Substitutions in a nanobody against a Chloroflexota protein

The target is a pyridoxamine 5'-phosphate oxidase family protein from Chloroflexota bacterium: MSNRLATAKNIWVATVRPDGRPHLAPVWFVTANGHWYFVTDPKSVKARNLHSNSRMALSLEDGNDPLVVEGEASPVQPSVEVIRLFKEKYDWDITTDTQYSKVYEVRVSRHLMGKE

The starting nanobody, numbered sequentially along its chain, is: QVQLQESGGGLVQAGGSLRLSCAASGTISSADRMGWYRQAPGKEREFVATISSVGTAKYADSVKGRFTISRDNAKNTVYLQMNSLKPEDTAVYYCAVRPRNPDGVDDEVDYWGQGTQVTVSS

Predicted complex (target, then binder):
């Protein structure tokens, strides 16, 4: 359970444009304390979508062993633990990144498919 | 766009040392790895060393123990300290930035410097 979240490279994040059209993109992620975290460019379509509508869904990549959740994504300052998890999983210090500078916390509201 | 400028190459006697620098201009993600490659005349470009923003370094077997890569994230600069140089190290050394894709942006083109010549005389 925890191993596939530690080893899975991407989640796919579904967001909604202001006109209602869907958007889907993969991001790197970590999980901590029941929440999911990803980092993106503040100028990205997904960041703009989440500014106007924080509702979203996410999925792991393997449809044969799916994990799909709905939730709300809010920008946060990452905790020391989240920073450490990105270093461990991706060999990446998110605190020095000026391009991928917006950290989202996803608070899950529903599990649609699968187990963590 | 990222532009890379190498410096520090030159002519050195076998057993000597050189320190290469590569300054990156433009926006570099700390998710990207920075590194060094080299190309000797008539050979394919080969990997020398790479380093991540957390300092994780990897080396080609032929340079382990002699070369040290380091990175200054605040200056977007990568360095290669080359000690115990051998004539076989003679090559053009290229700085590279290897993008990774943390947020689904399809921008995976490597960036390369112009290269700096290192010549090791016997």
């Amino acid at each position: 359970m925890s191993n596939r979240l530690a080893t899975a490279k991407n989640i796919w994040v579904a967001t909604v444009r202001p006109d209602g059209r869907p958007h889907l993109a993969p991001v790197w992620f970590v999980t901590a304390n029941g929440h999911w975290y990803f980092v993106t460019d503040p100028k990205s379509v997904k960041a703009r979508n989440l500014h106007s509508n924080s509702r979203m869904a996410l999925s792991l990549e393997d449809g044969n062993d799916p994990l799909v959740v709905e939730g709300e994504a809010s920008p946060v300052q990452p905790s020391v633990e989240v920073i450490r998890l990105f270093k461990e999983k991706y060999d990446w210090d998110i605190t020095t990144d000026t391009q991928y500078s917006k950290v989202y916390e996803v608070r899950v509201s529903r599990h649609l498919m699968g187990k963590e | 766009q990222v532009q890379l400028q190498e410096s520090g190459g030159g002519l050195v006697q076998a057993g000597g040392s050189l320190r290469l620098s590569c300054a990156a201009s433009g926006t570099i993600s700390s998710a990207d790895r920075m590194g060094w490659y080299r190309q000797a005349p008539g050979k394919e470009r080969e990997f020398v060393a790479t380093i991540s923003s957390v300092g994780t370094a990897k080396y080609a077997d032929s340079v382990k123990g002699r070369f040290t890569i380091s990175r200054d994230n605040a200056k977007n600069t990568v360095y290669l300290q080359m000690n115990s140089l051998k004539p076989e190290d003679t090559a053009v050394y290229y700085c590279a930035v290897r993008p990774r894709n943390p947020d689904g942006v399809d921008d995976e083109v490597d960036y390369w410097g112009q290269g700096t010549q290192v010549t090791v005389s016997s």

All structures and outcomes here are computed predictions, and no binding has been measured.

In CDR3, binder Asn101 hydrogen-bonds through its backbone to target Trp28, while Asp103 bonds to target Thr40 and forms a salt bridge with Lys46. Does changing Asn101 to Val and Asp103 to Gly compromise binding?

No, predicted binding roughly matches the starting design, which remains the baseline. Val101 only grazes target Trp28 and Tyr100, Gly103 skims target Asn10 and Pro26 through Trp28, and binder Pro102 loses its backbone bond. The contacts do not explain why these losses are tolerated.

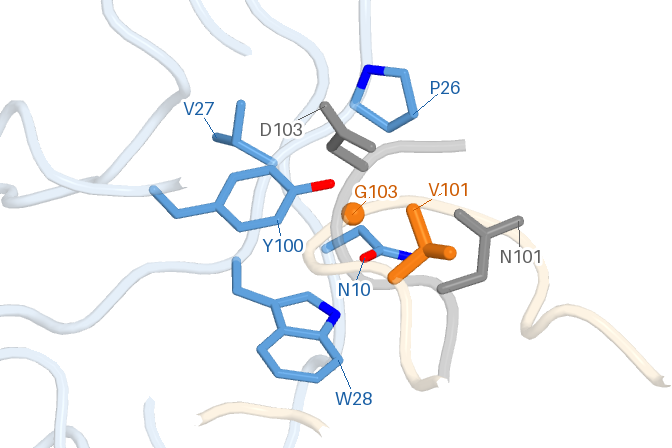
Asn101 to Val and Asp103 to Gly near target Trp28 and Tyr100, with old side chains gray, new ones orange and target residues blue. Throughout, dashed lines are the polar contacts of just the one model drawn; the text counts only contacts that most of the models share.

Binder Val54 rests against target Lys87 and Asp91 through Asp93, Arg100 lies on target Trp28 and bonds to the Tyr90 and Asp91 backbone, and Val105 has no stable contact. Does changing Val54 to Arg, Arg100 to Leu and Val105 to Tyr do anything to binding?

Yes, predicted binding weakens greatly, leaving no reliable pose. Lost hydrogen bonds or a positive charge beside target Lys87 could contribute.

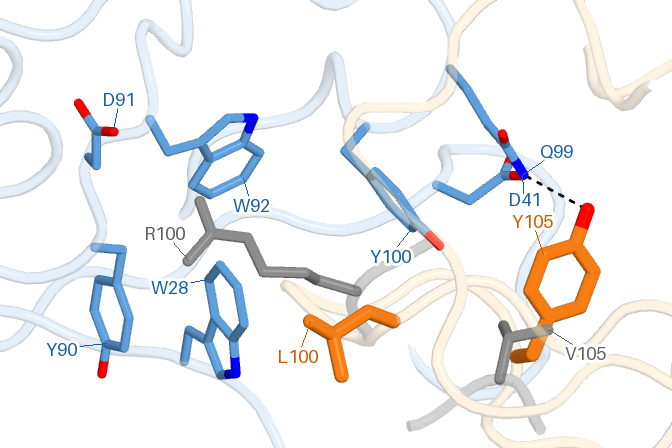
Arg100 to Leu and Val105 to Tyr, with target Trp28, Tyr90 and Asp91.

In CDR1, binder Ser30 hydrogen-bonds to target Trp92, Thr96, Asp97 and the Asp93 backbone. Would Ser30 to Thr bind more tightly or more loosely?

More tightly, the prediction says, and this becomes the baseline. Thr30 keeps most of those bonds, though only its backbone now bonds to Asp97, and binder Ser29 gains contact with target Gln99. The added methyl probably improves the fit while preserving the hydroxyl.

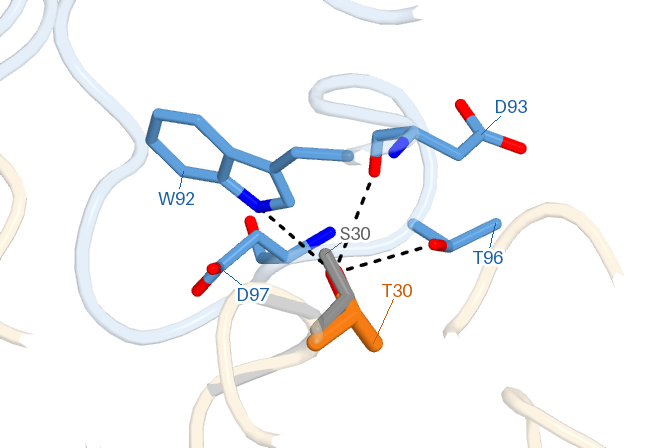
Ser30 to Thr among target Trp92, Asp93, Thr96 and Asp97.

Binder Thr30 now holds that network while nestling against target Thr96 and Asp97. Does Thr30 to Tyr compromise binding?

Yes, predicted binding suffers severely, and the binder cannot be placed with confidence. The ring likely crowds the site and carries the hydroxyl beyond its partners.

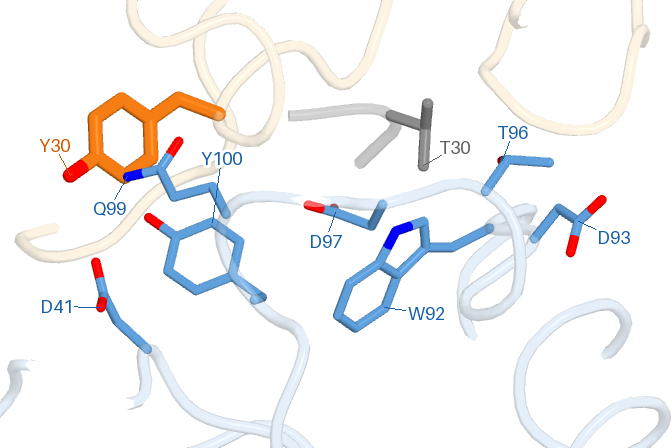
Thr30 to Tyr, overlaid near target Trp92, Thr96 and Asp97.

In this baseline, binder Asn101 just brushes target Trp28 and Tyr100, and Gly104 shares a backbone hydrogen bond with target Pro26. Does changing Asn101 to Lys and Gly104 to Met affect binding at all?

Yes, it weakens predicted binding. Lys101 lies against target Trp28, Trp92 and Tyr100 and bonds to the Val39 backbone. However, Met104 meets Pro26 without the hydrogen bond, and binder Asp103 loses its packing against target Thr40 and its bond to Asp41. The losses seem to outweigh the gains.

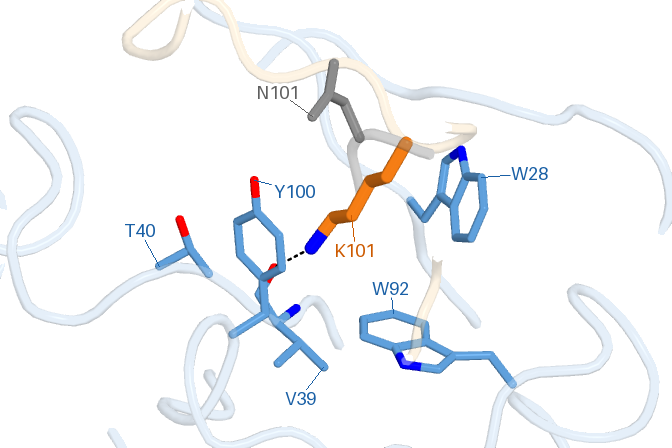
Asn101 to Lys beside target Trp28, Val39, Trp92 and Tyr100.

In CDR2, binder Ser52 bonds to target Asp91 and Ser53 to the target's Asp93 backbone, while binder Asp103 engages target Thr40, Asp41, Lys46 and Tyr100. Would changing Ser52 to Thr, Ser53 to Val and Asp103 to Phe tighten or loosen binding?

Predicted binding is far looser, with no dependable pose. Removing several polar partners together may be responsible.

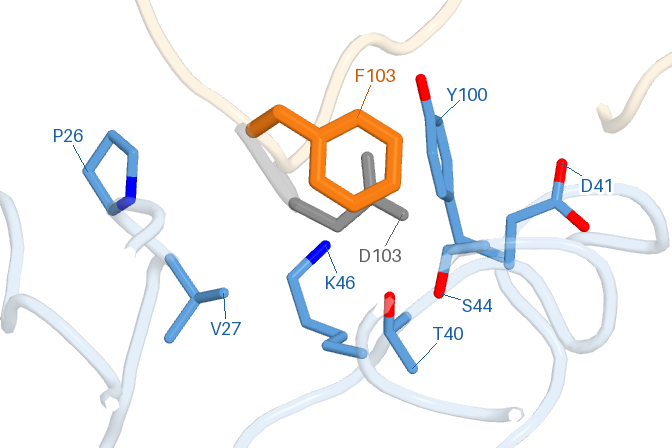
Asp103 to Phe, overlaid near target Thr40, Asp41 and Lys46.

Binder Thr27 touches target Gln99, and Thr56 bonds to target Asp91. Binder Pro102 sits against target Trp28, Trp92 and Tyr100, sharing a backbone bond with Trp28. Does changing Thr27 to His, Thr56 to Tyr and Pro102 to Trp compromise binding?

Yes, drastically in the prediction, which finds no convincing complex. All three add bulk, so crowding is plausible.

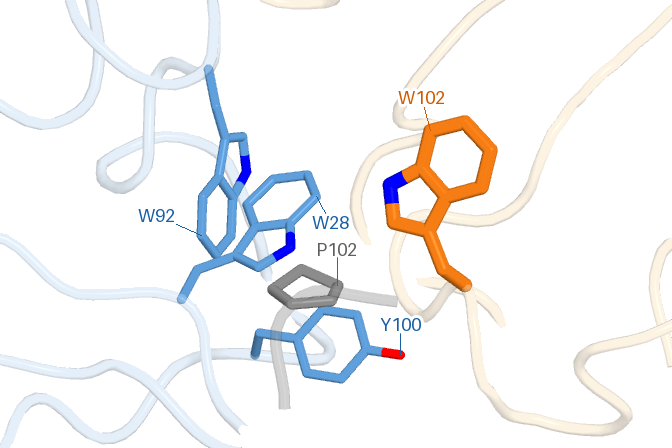
Pro102 to Trp, overlaid among target Trp28, Trp92 and Tyr100.

Binder Ser29 bonds to target Asp97, Arg100 contacts target Trp28 and Tyr90, and Pro102 occupies the aromatic cluster. Does changing Ser29 to Tyr, Arg100 to Tyr and Pro102 to Lys make any difference?

Yes, computed binding falls sharply and the pose is uncertain. Losing two hydrogen-bonding side chains and the rigid proline could undermine both loops.

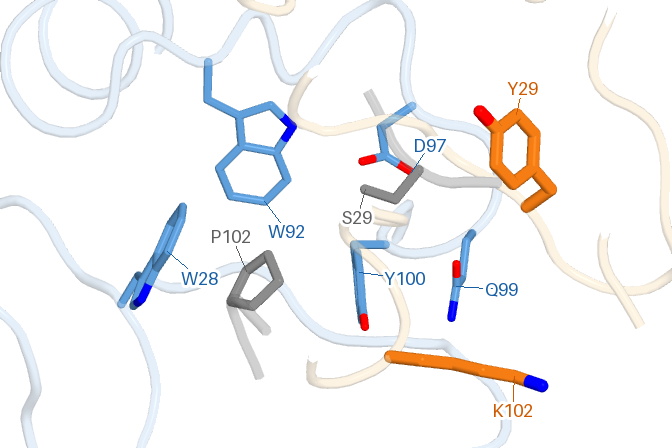
Ser29 to Tyr and Pro102 to Lys, overlaid near target Trp28, Asp97 and Tyr100.

Binder Ser52 hydrogen-bonds to target Asp91. Would Ser52 to Phe alone bind more tightly or more loosely?

Much more loosely, by prediction, with no trustworthy placement. Phenylalanine cannot donate that bond and probably presses a nonpolar ring against the carboxylate.

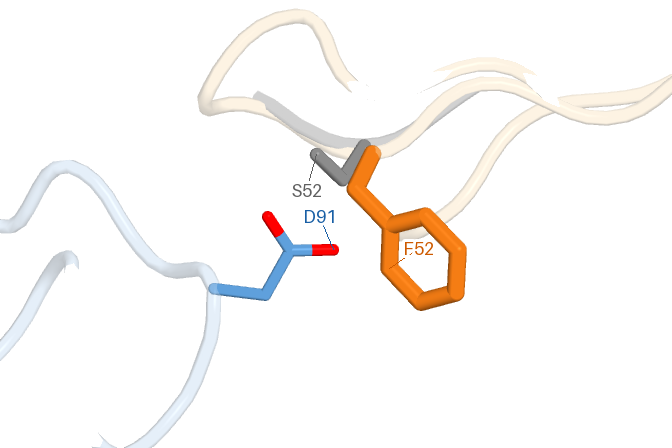
Ser52 to Phe, overlaid beside target Asp91.

Binder Ala31 touches target Trp92 and bonds through its backbone to Asp97, while Ser52 holds target Asp91. Does changing Ala31 to Pro and Ser52 to Leu compromise binding?

Yes, modelled binding is far worse, and no clear pose emerges. Proline lacks a backbone amide hydrogen and leucine lacks a hydroxyl, so each may remove a bond.

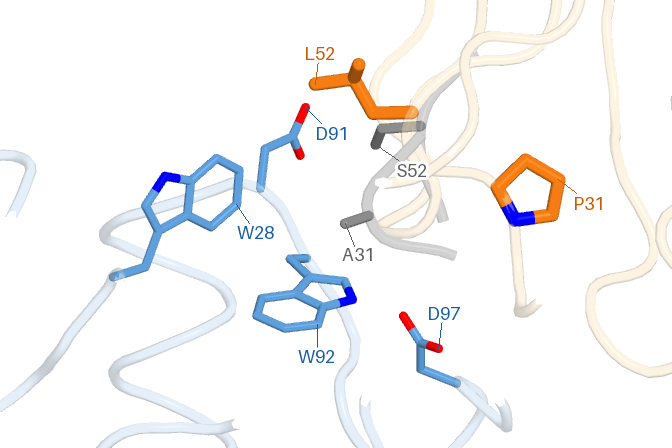
Ala31 to Pro and Ser52 to Leu, overlaid near target Asp91, Trp92 and Asp97.

Binder Val54 leans on target Lys87 and Asp91 through Asp93, while Asn101 grazes the aromatic cluster that holds Pro102. Does changing Val54 to Trp, Asn101 to Tyr and Pro102 to Leu alter binding?

Yes, expected binding is much weaker, with the complex unresolved. The larger side chains may not fit, though none is tested separately.

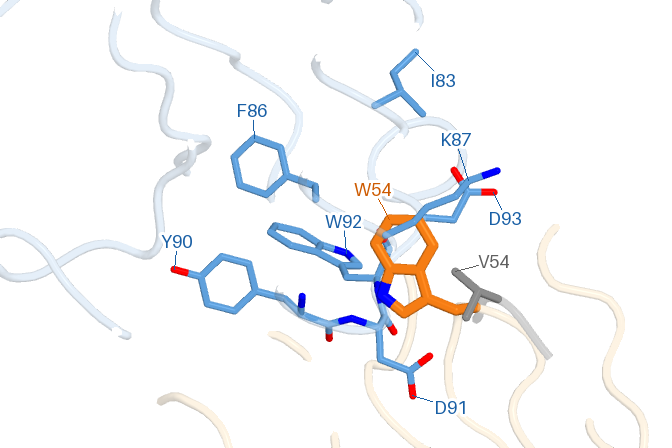
Val54 to Trp, overlaid near target Lys87, Asp91 and Trp92.

Binder Arg33 forms a salt bridge with target Asp91, Thr56 bonds to the same residue, and Gly104 pairs with the target's Pro26 backbone. Would changing Arg33 to Asn, Thr56 to Asp and Gly104 to Pro tighten or loosen binding?

It loosens predicted binding greatly, leaving the pose in doubt. Asp56 may repel target Asp91, and proline may disrupt the backbone pairing.

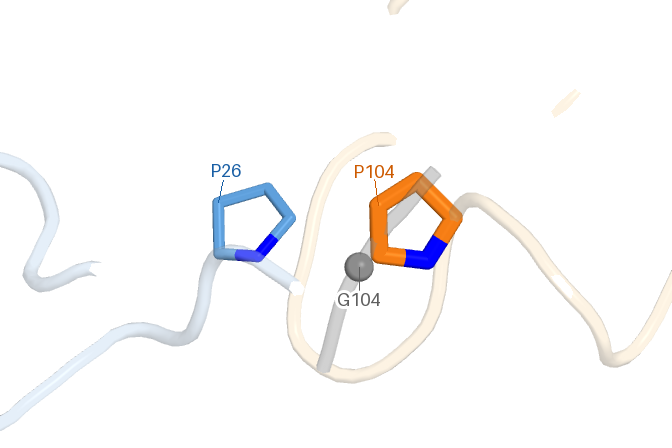
Gly104 to Pro beside target Pro26.

Binder Asp107 and Glu108, in CDR3, make no lasting target contact. Does changing Asp107 to Pro and Glu108 to Thr compromise binding?

No, predicted binding improves, and both substitutions join the baseline. Neither new residue holds the target, although binder Ala31 gains contact with target Trp28 and Ser29 leaves target Gln99. The contacts offer no clear explanation, but a stiffer loop or less negative charge facing an acidic site might help.

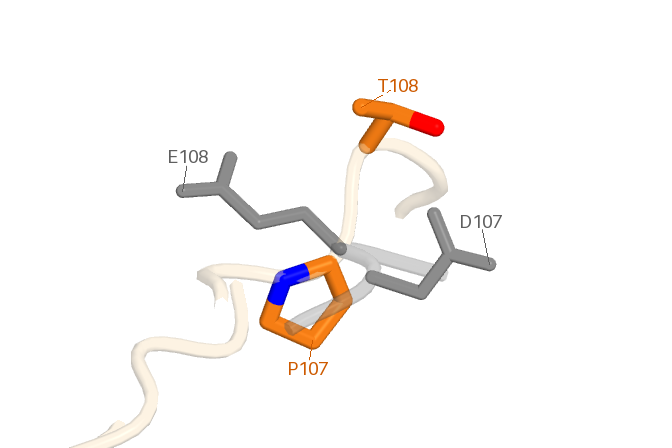
Asp107 to Pro and Glu108 to Thr, with no target residue near enough to draw.

Binder Ser53 bonds to the target's Asp93 backbone, Val54 rests on that same patch, and Thr56 bonds to target Asp91. Does changing Ser53 to Leu, Val54 to Tyr and Thr56 to Val do anything to binding?

Yes, predicted binding drops steeply, without a credible pose. The loss of two small hydrogen-bond donors may contribute.

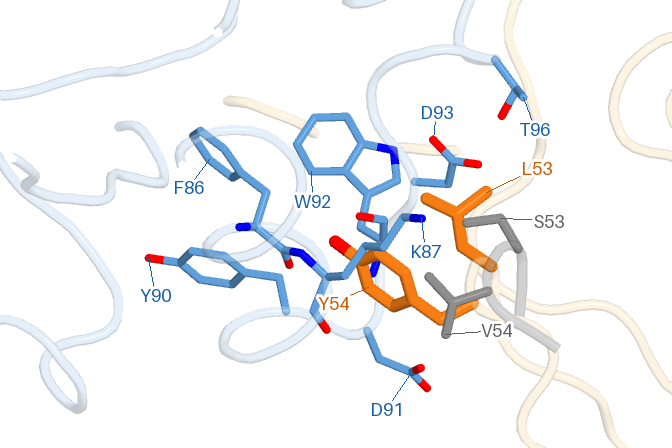
Ser53 to Leu and Val54 to Tyr, overlaid near target Lys87, Asp91 and Asp93.

Binder Thr27 now skims target Gln99, Ser52 bonds to target Asp91, and Arg100 contacts target Trp28 and Tyr90. Would changing Thr27 to Ile, Ser52 to His and Arg100 to Tyr tighten or loosen binding?

Modelled binding is far looser, and placement is unreliable. As in earlier rounds, replacing Ser52 is a likely cause.

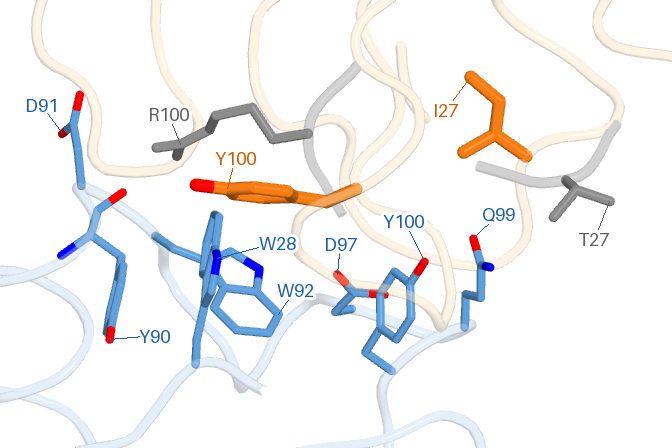
Thr27 to Ile and Arg100 to Tyr, overlaid near target Trp28, Tyr90 and Gln99.

Binder Ser53 still bonds to the target's Asp93 backbone. Does Ser53 to Tyr compromise binding?

Yes, heavily in the prediction, which settles on no firm pose. In these surroundings, the ring apparently cannot make up for the serine's bond.

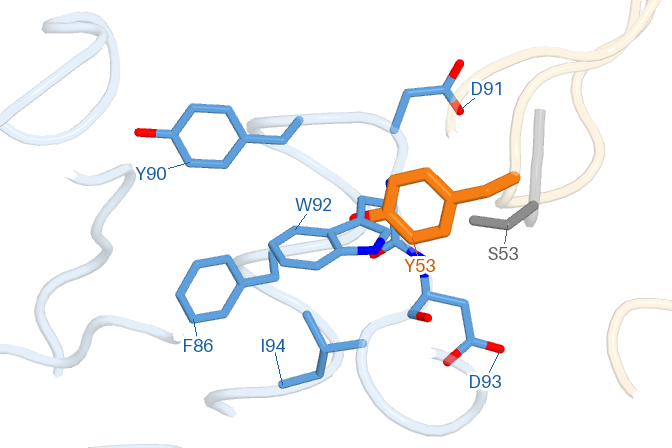
Ser53 to Tyr, overlaid near target Asp91, Trp92 and Asp93.

Binder Arg33 pairs with target Asp91, Ser53 bonds to target Asp93, and Val105 has no regular partner. Does changing Arg33 to Ile, Ser53 to Tyr and Val105 to Gly affect binding?

Yes, it strengthens predicted binding, and all three enter the baseline. Tyr53 lies against target Asp93, while Ile33 and Gly105 make no stable contact. The salt bridge disappears, as do binder Thr30's bond and Asn73's contact with target Thr96, and Val54's contact with target Trp92. Since Tyr53 alone fares badly, one or both companions probably let the loops accommodate it.

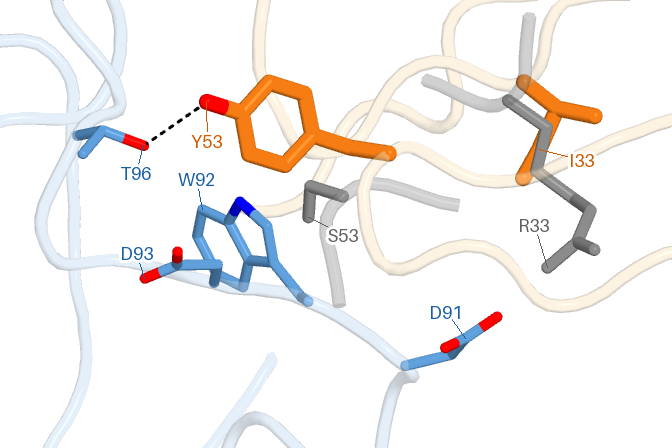
Arg33 to Ile and Ser53 to Tyr, with target Asp91, Trp92, Asp93 and Thr96.

Binder Pro102 remains against target Trp28, Trp92 and Tyr100, with its backbone bond to Trp28. Would Pro102 to Phe bind more tightly or more loosely?

Far more loosely, by prediction, with no assured pose. This aromatic cluster seems to need proline's compact shape and constrained backbone more than another aromatic ring.

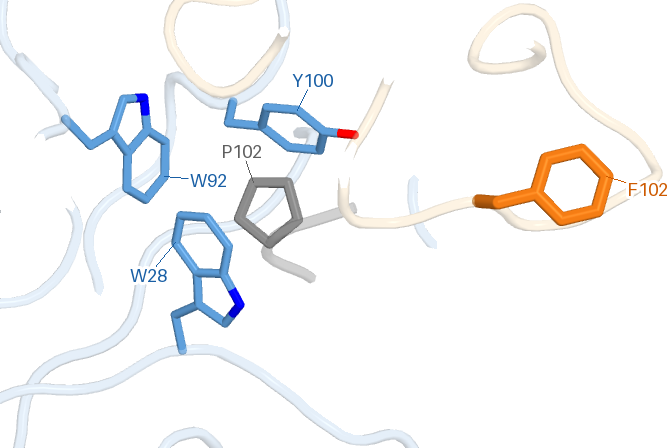
Pro102 to Phe, overlaid among target Trp28, Trp92 and Tyr100.

The best design carries Ser30 to Thr, Arg33 to Ile, Ser53 to Tyr, Val105 to Gly, Asp107 to Pro and Glu108 to Thr. Its interface is confidently modelled, and it is predicted to bind far better than the start.

Its sequence is: QVQLQESGGGLVQAGGSLRLSCAASGTISTADIMGWYRQAPGKEREFVATISYVGTAKYADSVKGRFTISRDNAKNTVYLQMNSLKPEDTAVYYCAVRPRNPDGGDPTVDYWGQGTQVTVSS

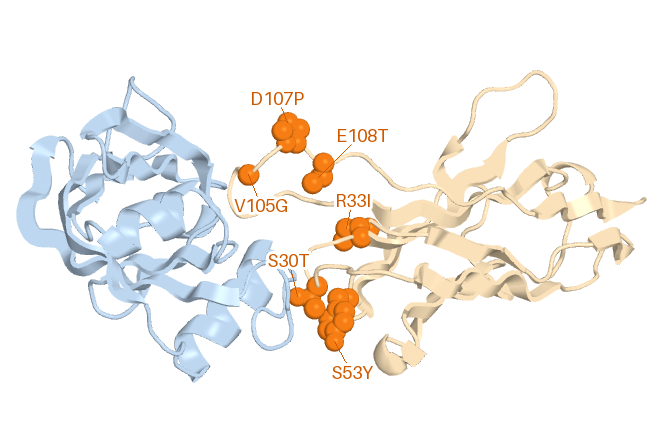
The final complex, with the target pale blue, the binder pale orange and side chains that differ from the start as orange spheres.

Against this target, the predictions favor small hydroxyl side chains facing the acidic stretch: binder Ser29 and Thr30 at target Asp97, and binder Ser52 and Thr56 at target Asp91, with compact binder Ala31 and Val54 alongside. In CDR3, they favor Pro102 in the aromatic cluster, Arg100 on target Trp28 and Gly104 against the target's Pro26 backbone. Single substitutions support the preferences at 30, 52 and 102, while the others rest on contacts and combined changes.

The salt bridges from binder Arg33 and Asp103 appear dispensable in some combinations, and the neutral pair Pro107 and Thr108 helps without direct contact. The predictions disfavor bulk at 30, 52 and 102, and accept tyrosine at 53 only in the company of Ile33 and Gly105.